# Mutating a minibinder against a DnaJ C-terminal domain-containing protein

The starting design is a 70-residue minibinder that lays its fourth strand alongside a strand of its target, a DnaJ C-terminal domain-containing protein from Gammaproteobacteria.

Target sequence: DVYKRQEHKRTISYNLPVYNAFGMIEQEIPKTLNVKIPAGVGNGQRIRLKGQGTPGENGGPNGDLWLVIHIAPHPLFDIVGQDLEIVVPVSPWEAALGAKVTVPTLKESILLTIPPGSQAGQRLRVKGKGLVSKKQTGDLYAVLKIVMPPKPDENTAALWQQLADAQSSFDPRKDWGKA

Starting design: DDEKDKIPVKIKYPVKNENGEEEEKEEEFEVKEGENINEKLSEKYPGVKSQFIALKIDGLLIILQLEFER

This is the structural model for those sequences.
Amino acid sequence: DVYKRQEHKRTISYNLPVYNAFGMIEQEIPKTLNVKIPAGVGNGQRIRLKGQGTPGENGGPNGDLWLVIHIAPHPLFDIVGQDLEIVVPVSPWEAALGAKVTVPTLKESILLTIPPGSQAGQRLRVKGKGLVSKKQTGDLYAVLKIVMPPKPDENTAALWQQLADAQSSFDPRKDWGKA
Amino acid sequence: DDEKDKIPVKIKYPVKNENGEEEEKEEEFEVKEGENINEKLSEKYPGVKSQFIALKIDGLLIILQLEFER
Repeated sequence: DVYKRQEHKRTISYNLPVYNAFGMIEQEIPKTLNVKIPAGVGNGQRIRLKGQGTPGENGGPNGDLWLVIHIAPHPLFDIVGQDLEIVVPVSPWEAALGAKVTVPTLKESILLTIPPGSQAGQRLRVKGKGLVSKKQTGDLYAVLKIVMPPKPDENTAALWQQLADAQSSFDPRKDWGKA
Repeated sequence: DDEKDKIPVKIKYPVKNENGEEEEKEEEFEVKEGENINEKLSEKYPGVKSQFIALKIDGLLIILQLEFER
């Protein structure tokens, strides 16, 4: 159900400050309030709760309470507008041969196809797996990072040497000599 | 709903060191979702006026900063 995902109800508890004439807090009133947080809220977005602020001086009407949204850094995802970016570590052979790898999203993990011959820094778009709001659905971009395995033992060193011999004409620094 | 509600929170904010230079300080603690964290902050930073509430929305950690208007 799409619009149930576009609105999040949460209970918040806080202390409402009440100020004296000198601008000092005279008392704090505990409050509990149910609020609705839109899906896909942006960093710095403000949500107005009318009349839930501090009582006015001399019995004037209450001001408003504003909820300013801060999105904390996520350990895996960078957020760019409505889009998400994740670094996907892959082995050299996964990049060379192609592979299917499990990649997390904010909801469920997906199976990402790594094309044969992929390069570090390549961005693979996963449509519709970014932030979802009423107006748009963002995408997830998997940014490949090629990660070497640990220091090889004797057997794996031999395999790496065979690959080196087979690919002896490849020079990853060939462009350093172009001037 | 309190049932599954402890969430880790990291906050970063500027502080001044002994030389008056700004330094970024990071604190990590666990909070209940929907409850403000001002009590823990005010012990260390008595000038903090704002209240902050942590929520988990769509897999993201959201920090609400409360601003009260008169």

Backbone hydrogen bonds join that strand to the target from Asp64 to Ala72, while the binder's third strand and nearby loops meet the target between His8 and Asn15. All structures and outcomes here are computed, and none of these binders has been made or assayed. Each variant is built on and compared with the parent sequence, meaning the best design so far. Mutations always refer to the binder.

1. The binder's terminal Arg70 rests against target Tyr19 and Thr54 and forms a salt bridge with target Glu57. What does p.Arg70Tyr do? Result: Predicted binding is unchanged, and the parent sequence stays. Tyrosine keeps only the Thr54 contact, suggesting that the salt bridge contributes little.

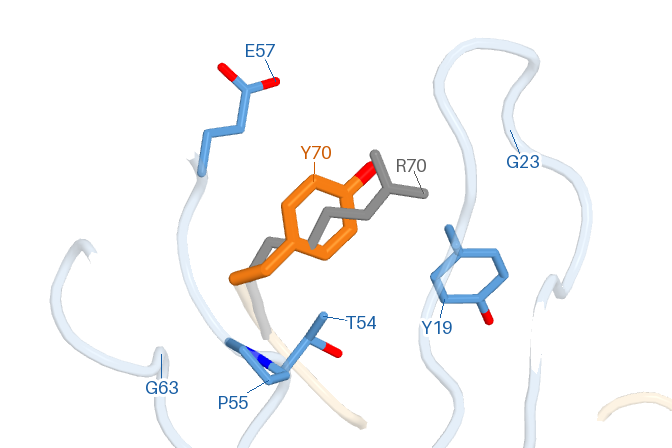
The p.Arg70Tyr site, with the old side chain gray, the new one orange, and target residues including Tyr19, Thr54 and Glu57 blue. Dashes in these pictures mark polar contacts in a single prediction; the discussion ignores those that don't recur across predictions.

2. In strand 4, binder Glu67 pairs its charge with target Arg46, touches target Val68 and bonds to the backbone of target Trp66. How does p.Glu67Asp fare? Result: It leaves predicted binding unchanged and is not kept. Only the backbone bond survives, so strand pairing may matter more here than side-chain reach.

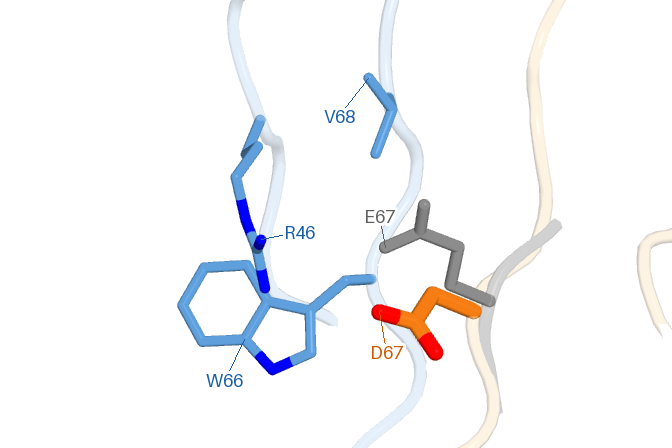
Mutation p.Glu67Asp beside target Arg46, Trp66 and Val68.

3. Binder Glu69 ends strand 4, bonding to the backbones of target Thr54 and Asp64 and contacting target Gly63 and Trp66. Its negative charge lies near that of Asp64. What follows from p.Glu69Asp? Result: Predicted binding is unchanged, so glutamate stays. Aspartate keeps the hydrogen bonds and avoids the close like charge but loses packing against Trp66, effects that may cancel.

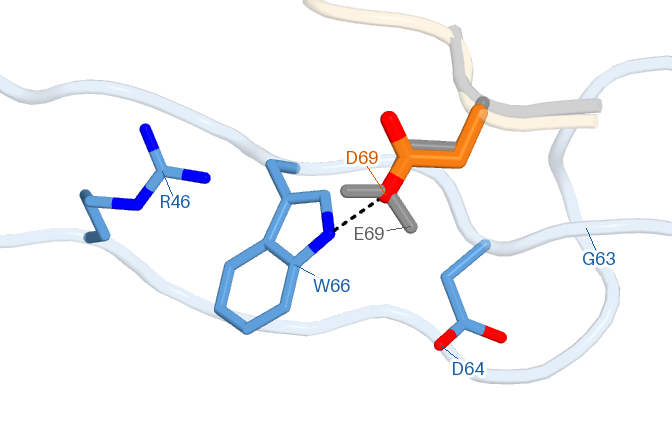
Mutation p.Glu69Asp near target Gly63, Asp64 and Trp66.

4. Binder Ile62, in strand 4, touches target Ile69 and Ile71, while binder Glu69 lies against target Gly63, Asp64 and Trp66. What happens with p.Ile62Trp and p.Glu69His? Result: With predicted binding unchanged, neither is retained. Tryptophan also reaches target Ile37, which binder Leu55 releases. Histidine removes the like-charge pairing but gives up packing on Gly63 and Asp64, so gains and losses plausibly balance.

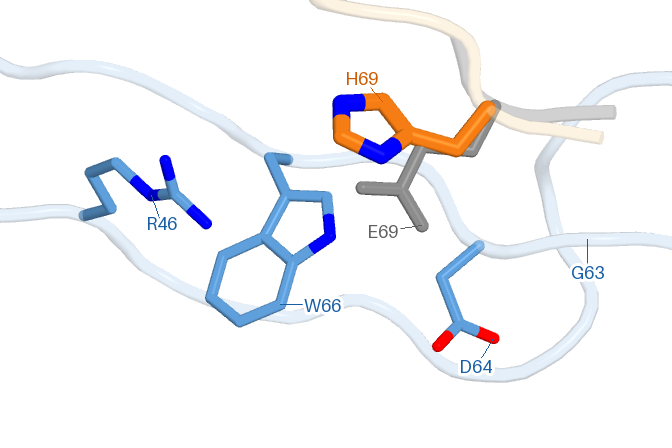
Target Gly63, Asp64 and Trp66 around p.Glu69His.

5. Binder loop residue Asn36 bonds to the backbone of target Ser13 and touches target Tyr14. Binder Leu66, in strand 4, meets target Tyr14, Leu65 and Leu67. What is the effect of p.Asn36Ile with p.Leu66Val? Result: Predicted binding is unchanged, and the parent sequence stands. Isoleucine keeps Tyr14 but loses the backbone bond, and valine touches only Leu65. The contacts do not explain why these losses are tolerated.

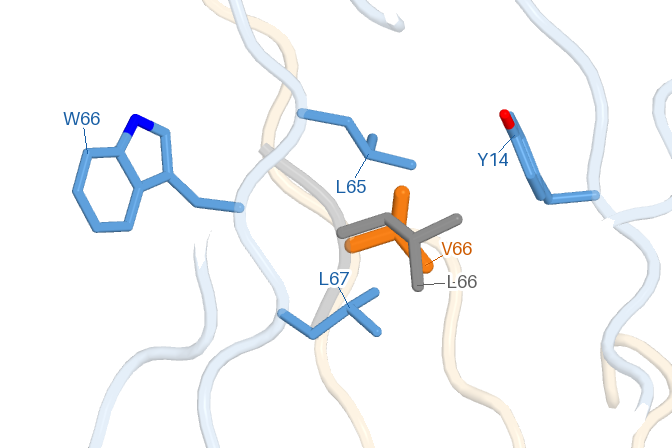
Mutation p.Leu66Val with target Tyr14, Leu65 and Leu67.

6. Binder Leu55, in strand 3, leans on target Arg10 and Ile37, and binder Leu66 on target Tyr14, Leu65 and Leu67. How do p.Leu55Gly and p.Leu66Ile perform together? Result: Predicted binding is greatly reduced, and both are discarded. Glycine hardly reaches Arg10, isoleucine loses Leu67, and binder Glu33 and Ile57 also let go of Arg10. Removing a side chain may loosen strand 3, although neither mutation is tested alone.

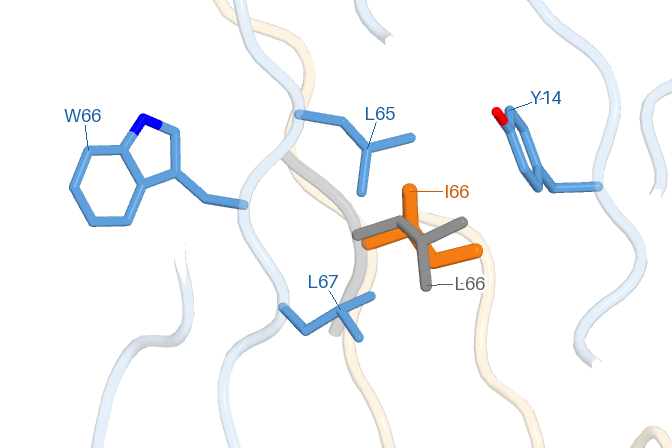
Mutation p.Leu66Ile with target Tyr14, Leu65 and Leu67.

7. Binder Asn36 contacts target Ser13 and Tyr14, and binder Arg70 contacts target Tyr19, Thr54 and Glu57. What comes of p.Asn36Val plus p.Arg70Lys? Result: The pair leaves predicted binding unchanged and is set aside. Valine preserves the loop's contacts, while lysine holds only Thr54, again suggesting that the terminal salt bridge is dispensable.

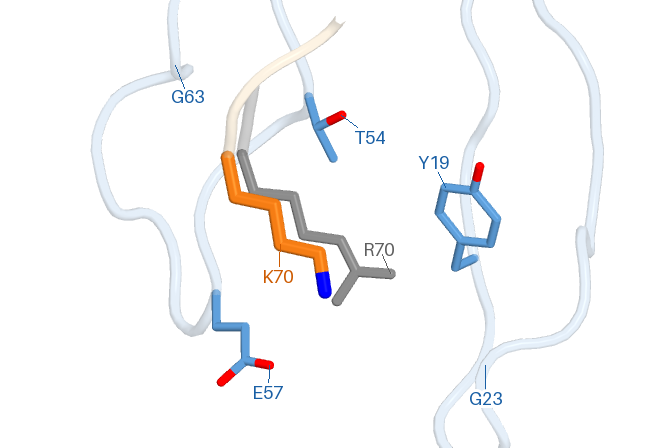
Target Tyr19, Thr54 and Glu57 around p.Arg70Lys.

8. In strand 4, binder Gln65 hydrogen-bonds to target His70 and the backbone of target Val68. Its neighbor Leu66 touches target Tyr14, Leu65 and Leu67. What do p.Gln65Glu and p.Leu66Phe do? Result: Predicted binding is improved, and this variant becomes the parent sequence. Glutamate keeps the hydrogen bonds, while phenylalanine adds target Ile12 to leucine's contacts. Elsewhere, binder Lys49 gains target Ile25 and binder Leu55 loses target Ile37. The ring may fill the hydrophobic patch better, but the credit belongs to the pair.

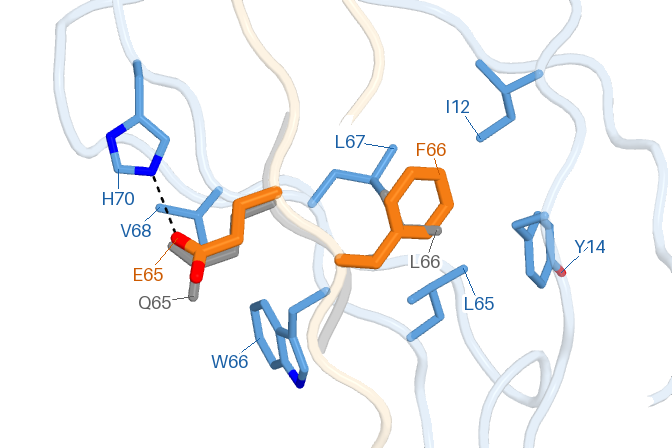
Mutations p.Leu66Phe and p.Gln65Glu among target Ile12, Tyr14, Leu65, Leu67, Val68 and His70.

9. Binder Leu55 now touches just target Arg10, and binder Phe68, in strand 4, sits among target Tyr14, Leu16, Pro17 and Leu65. How does p.Leu55Val with p.Phe68Trp compare? Result: Predicted binding is reduced, so neither is kept. Both positions retain their partners, but binder Gln51 and Arg70 lose packing on target Asn15 and Thr54, respectively. The altered side-chain sizes may disturb the surrounding fit.

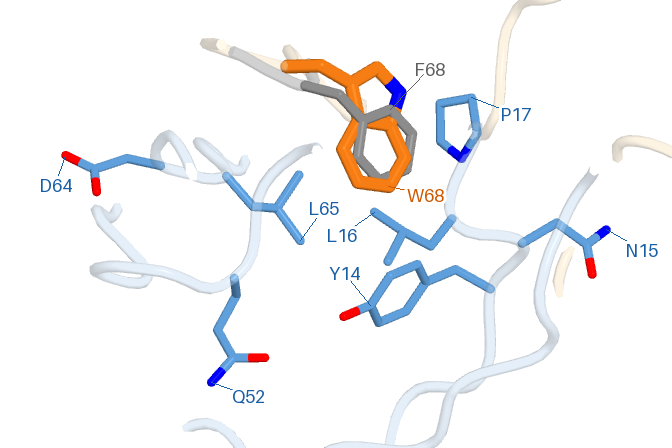
Mutation p.Phe68Trp among target Tyr14, Leu16, Pro17 and Leu65.

10. Binder Phe66 contacts target Ile12, Tyr14, Leu65 and Leu67, and binder Glu69 lies against target Gly63, Asp64 and Trp66. What happens with p.Phe66Leu and p.Glu69Ser? Result: This variant has reduced predicted binding and is dropped. Leucine loses Ile12, and serine keeps the backbone bonds but loses glutamate's packing and its bond to Trp66. This fits a useful role for the ring without isolating it.

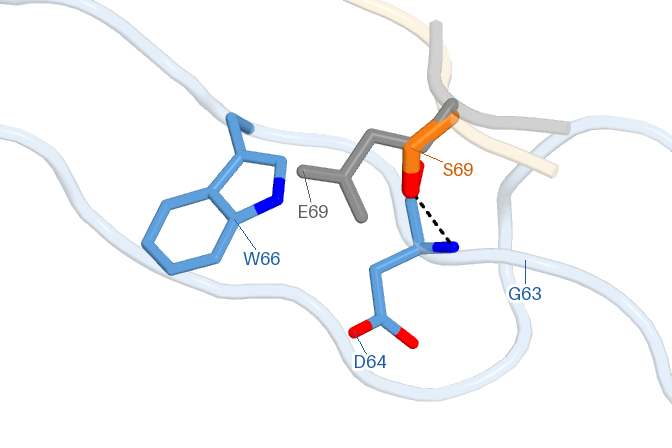
Mutation p.Glu69Ser near target Gly63, Asp64 and Trp66.

11. Early in strand 4, binder Leu61 both touches target Ala72 and bonds to its backbone. What does p.Leu61Phe do? Result: Predicted binding is reduced, and leucine stays. The backbone bond persists without the packing, suggesting that the rigid ring fits poorly against this small residue.

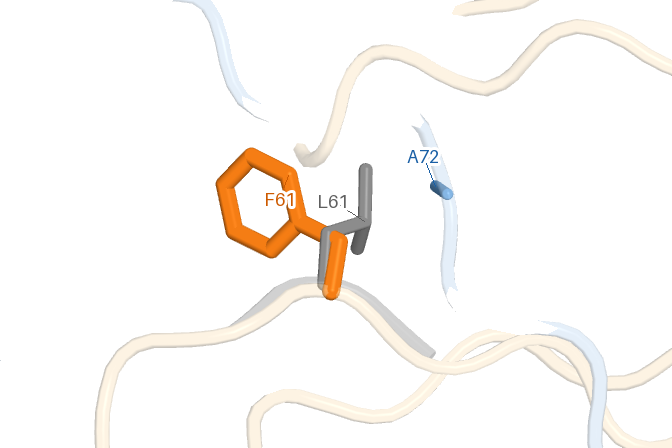
Mutation p.Leu61Phe beside target Ala72.

12. From a loop, binder Glu33 forms a salt bridge with target Arg10. How does p.Glu33Asp fare? Result: Glutamate is retained, because predicted binding is reduced. Aspartate still makes the bridge, but binder Ile57 loses Arg10 and binder Lys49 loses target Ile25. Reaching the same partner with a shorter side chain may pull other contacts out of place.

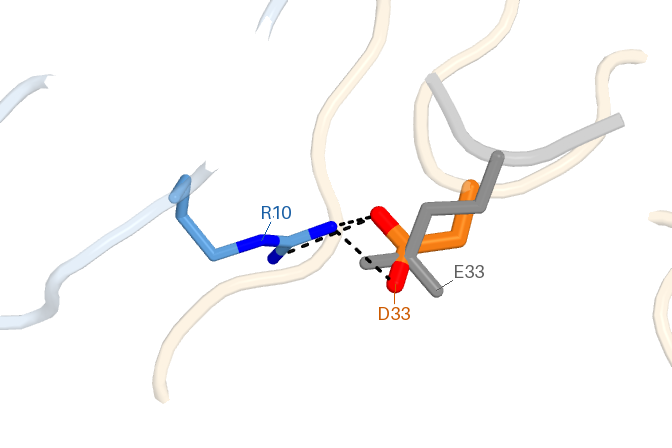
Mutation p.Glu33Asp beside target Arg10.

13. Near opposite ends of strand 4, binder Leu60 touches target Ile79 and Leu106, and binder Phe68 touches target Tyr14, Leu16, Pro17 and Leu65. What follows from p.Leu60Phe and p.Phe68Met? Result: Predicted binding is reduced, and the parent sequence stands. The new phenylalanine adds target Ile71, His74, Phe77, Leu84 and Leu131, while methionine keeps the old partners, so the contacts do not explain the decline.

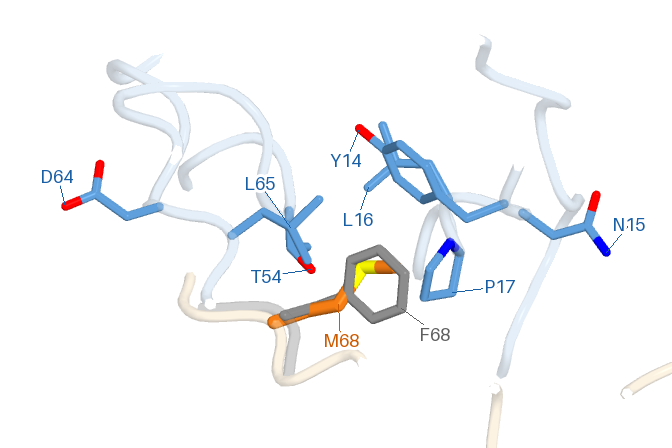
Target Tyr14, Leu16, Pro17 and Leu65 around p.Phe68Met.

14. In strand 3, the backbone of binder Lys56 bonds to target Arg10, while binder Leu61 rests on target Ala72. What is the effect of p.Lys56Ala with p.Leu61Phe? Result: Together they give reduced predicted binding and are discarded. Both backbone bonds remain, but the Ala72 packing disappears again. Since p.Leu61Phe is unfavorable alone, it may account for the decline.

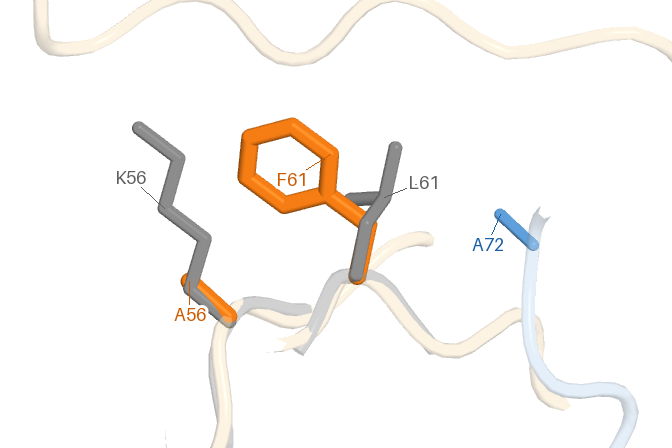
Mutations p.Leu61Phe and p.Lys56Ala, shown with target Ala72.

15. Binder Ser42, in the first helix, has no lasting contact with the target. What does p.Ser42Lys do? Result: Predicted binding is improved, and the mutation is carried forward. Lysine forms a salt bridge with target Glu28, and binder Leu60 gains target Ile71. The long, positive side chain probably helps by reaching a charge that serine cannot.

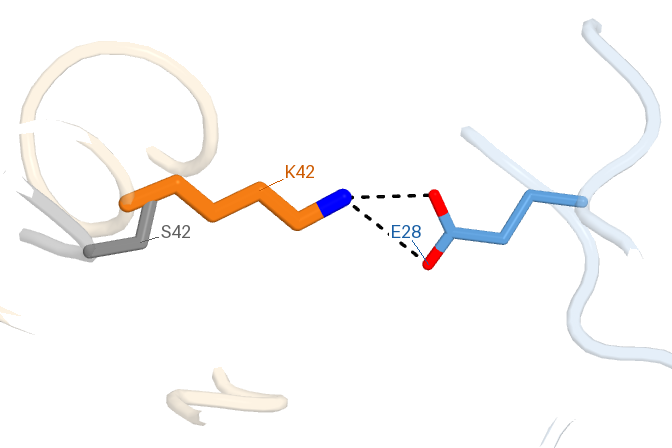
Mutation p.Ser42Lys beside target Glu28.

The best design carries p.Ser42Lys, p.Gln65Glu and p.Leu66Phe. Its predicted binding is greatly improved over the starting design, and its interface is modelled with confidence.

Final design: DDEKDKIPVKIKYPVKNENGEEEEKEEEFEVKEGENINEKLKEKYPGVKSQFIALKIDGLLIILEFEFER

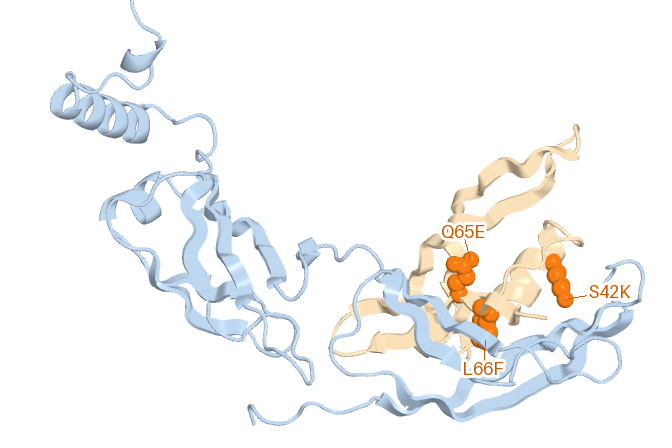
The final complex, with the target pale blue, the binder pale orange, and side chains that differ from the start as orange spheres.

Against this target, the predictions favor a binder strand paired along target residues 64 to 72, with hydrophobic side chains at binder positions 60, 62, 64, 66 and 68. The best combination has phenylalanines at 66 and 68 covering the patch around target Tyr14 and Leu65, with glutamate at 65 bonding to target His70. Single mutations support leucine over phenylalanine at binder position 61, glutamate over aspartate at 33, and lysine at 42 facing target Glu28.

Binder positions 36, 67 and 70 tolerate the replacements tried, as does 69 with aspartate or histidine. Paired mutations, which are less conclusive, argue against shrinking binder Leu55, especially to glycine, against replacing binder Phe68, and against serine at 69. Extra bulk and extra contacts do not by themselves ensure better predicted binding.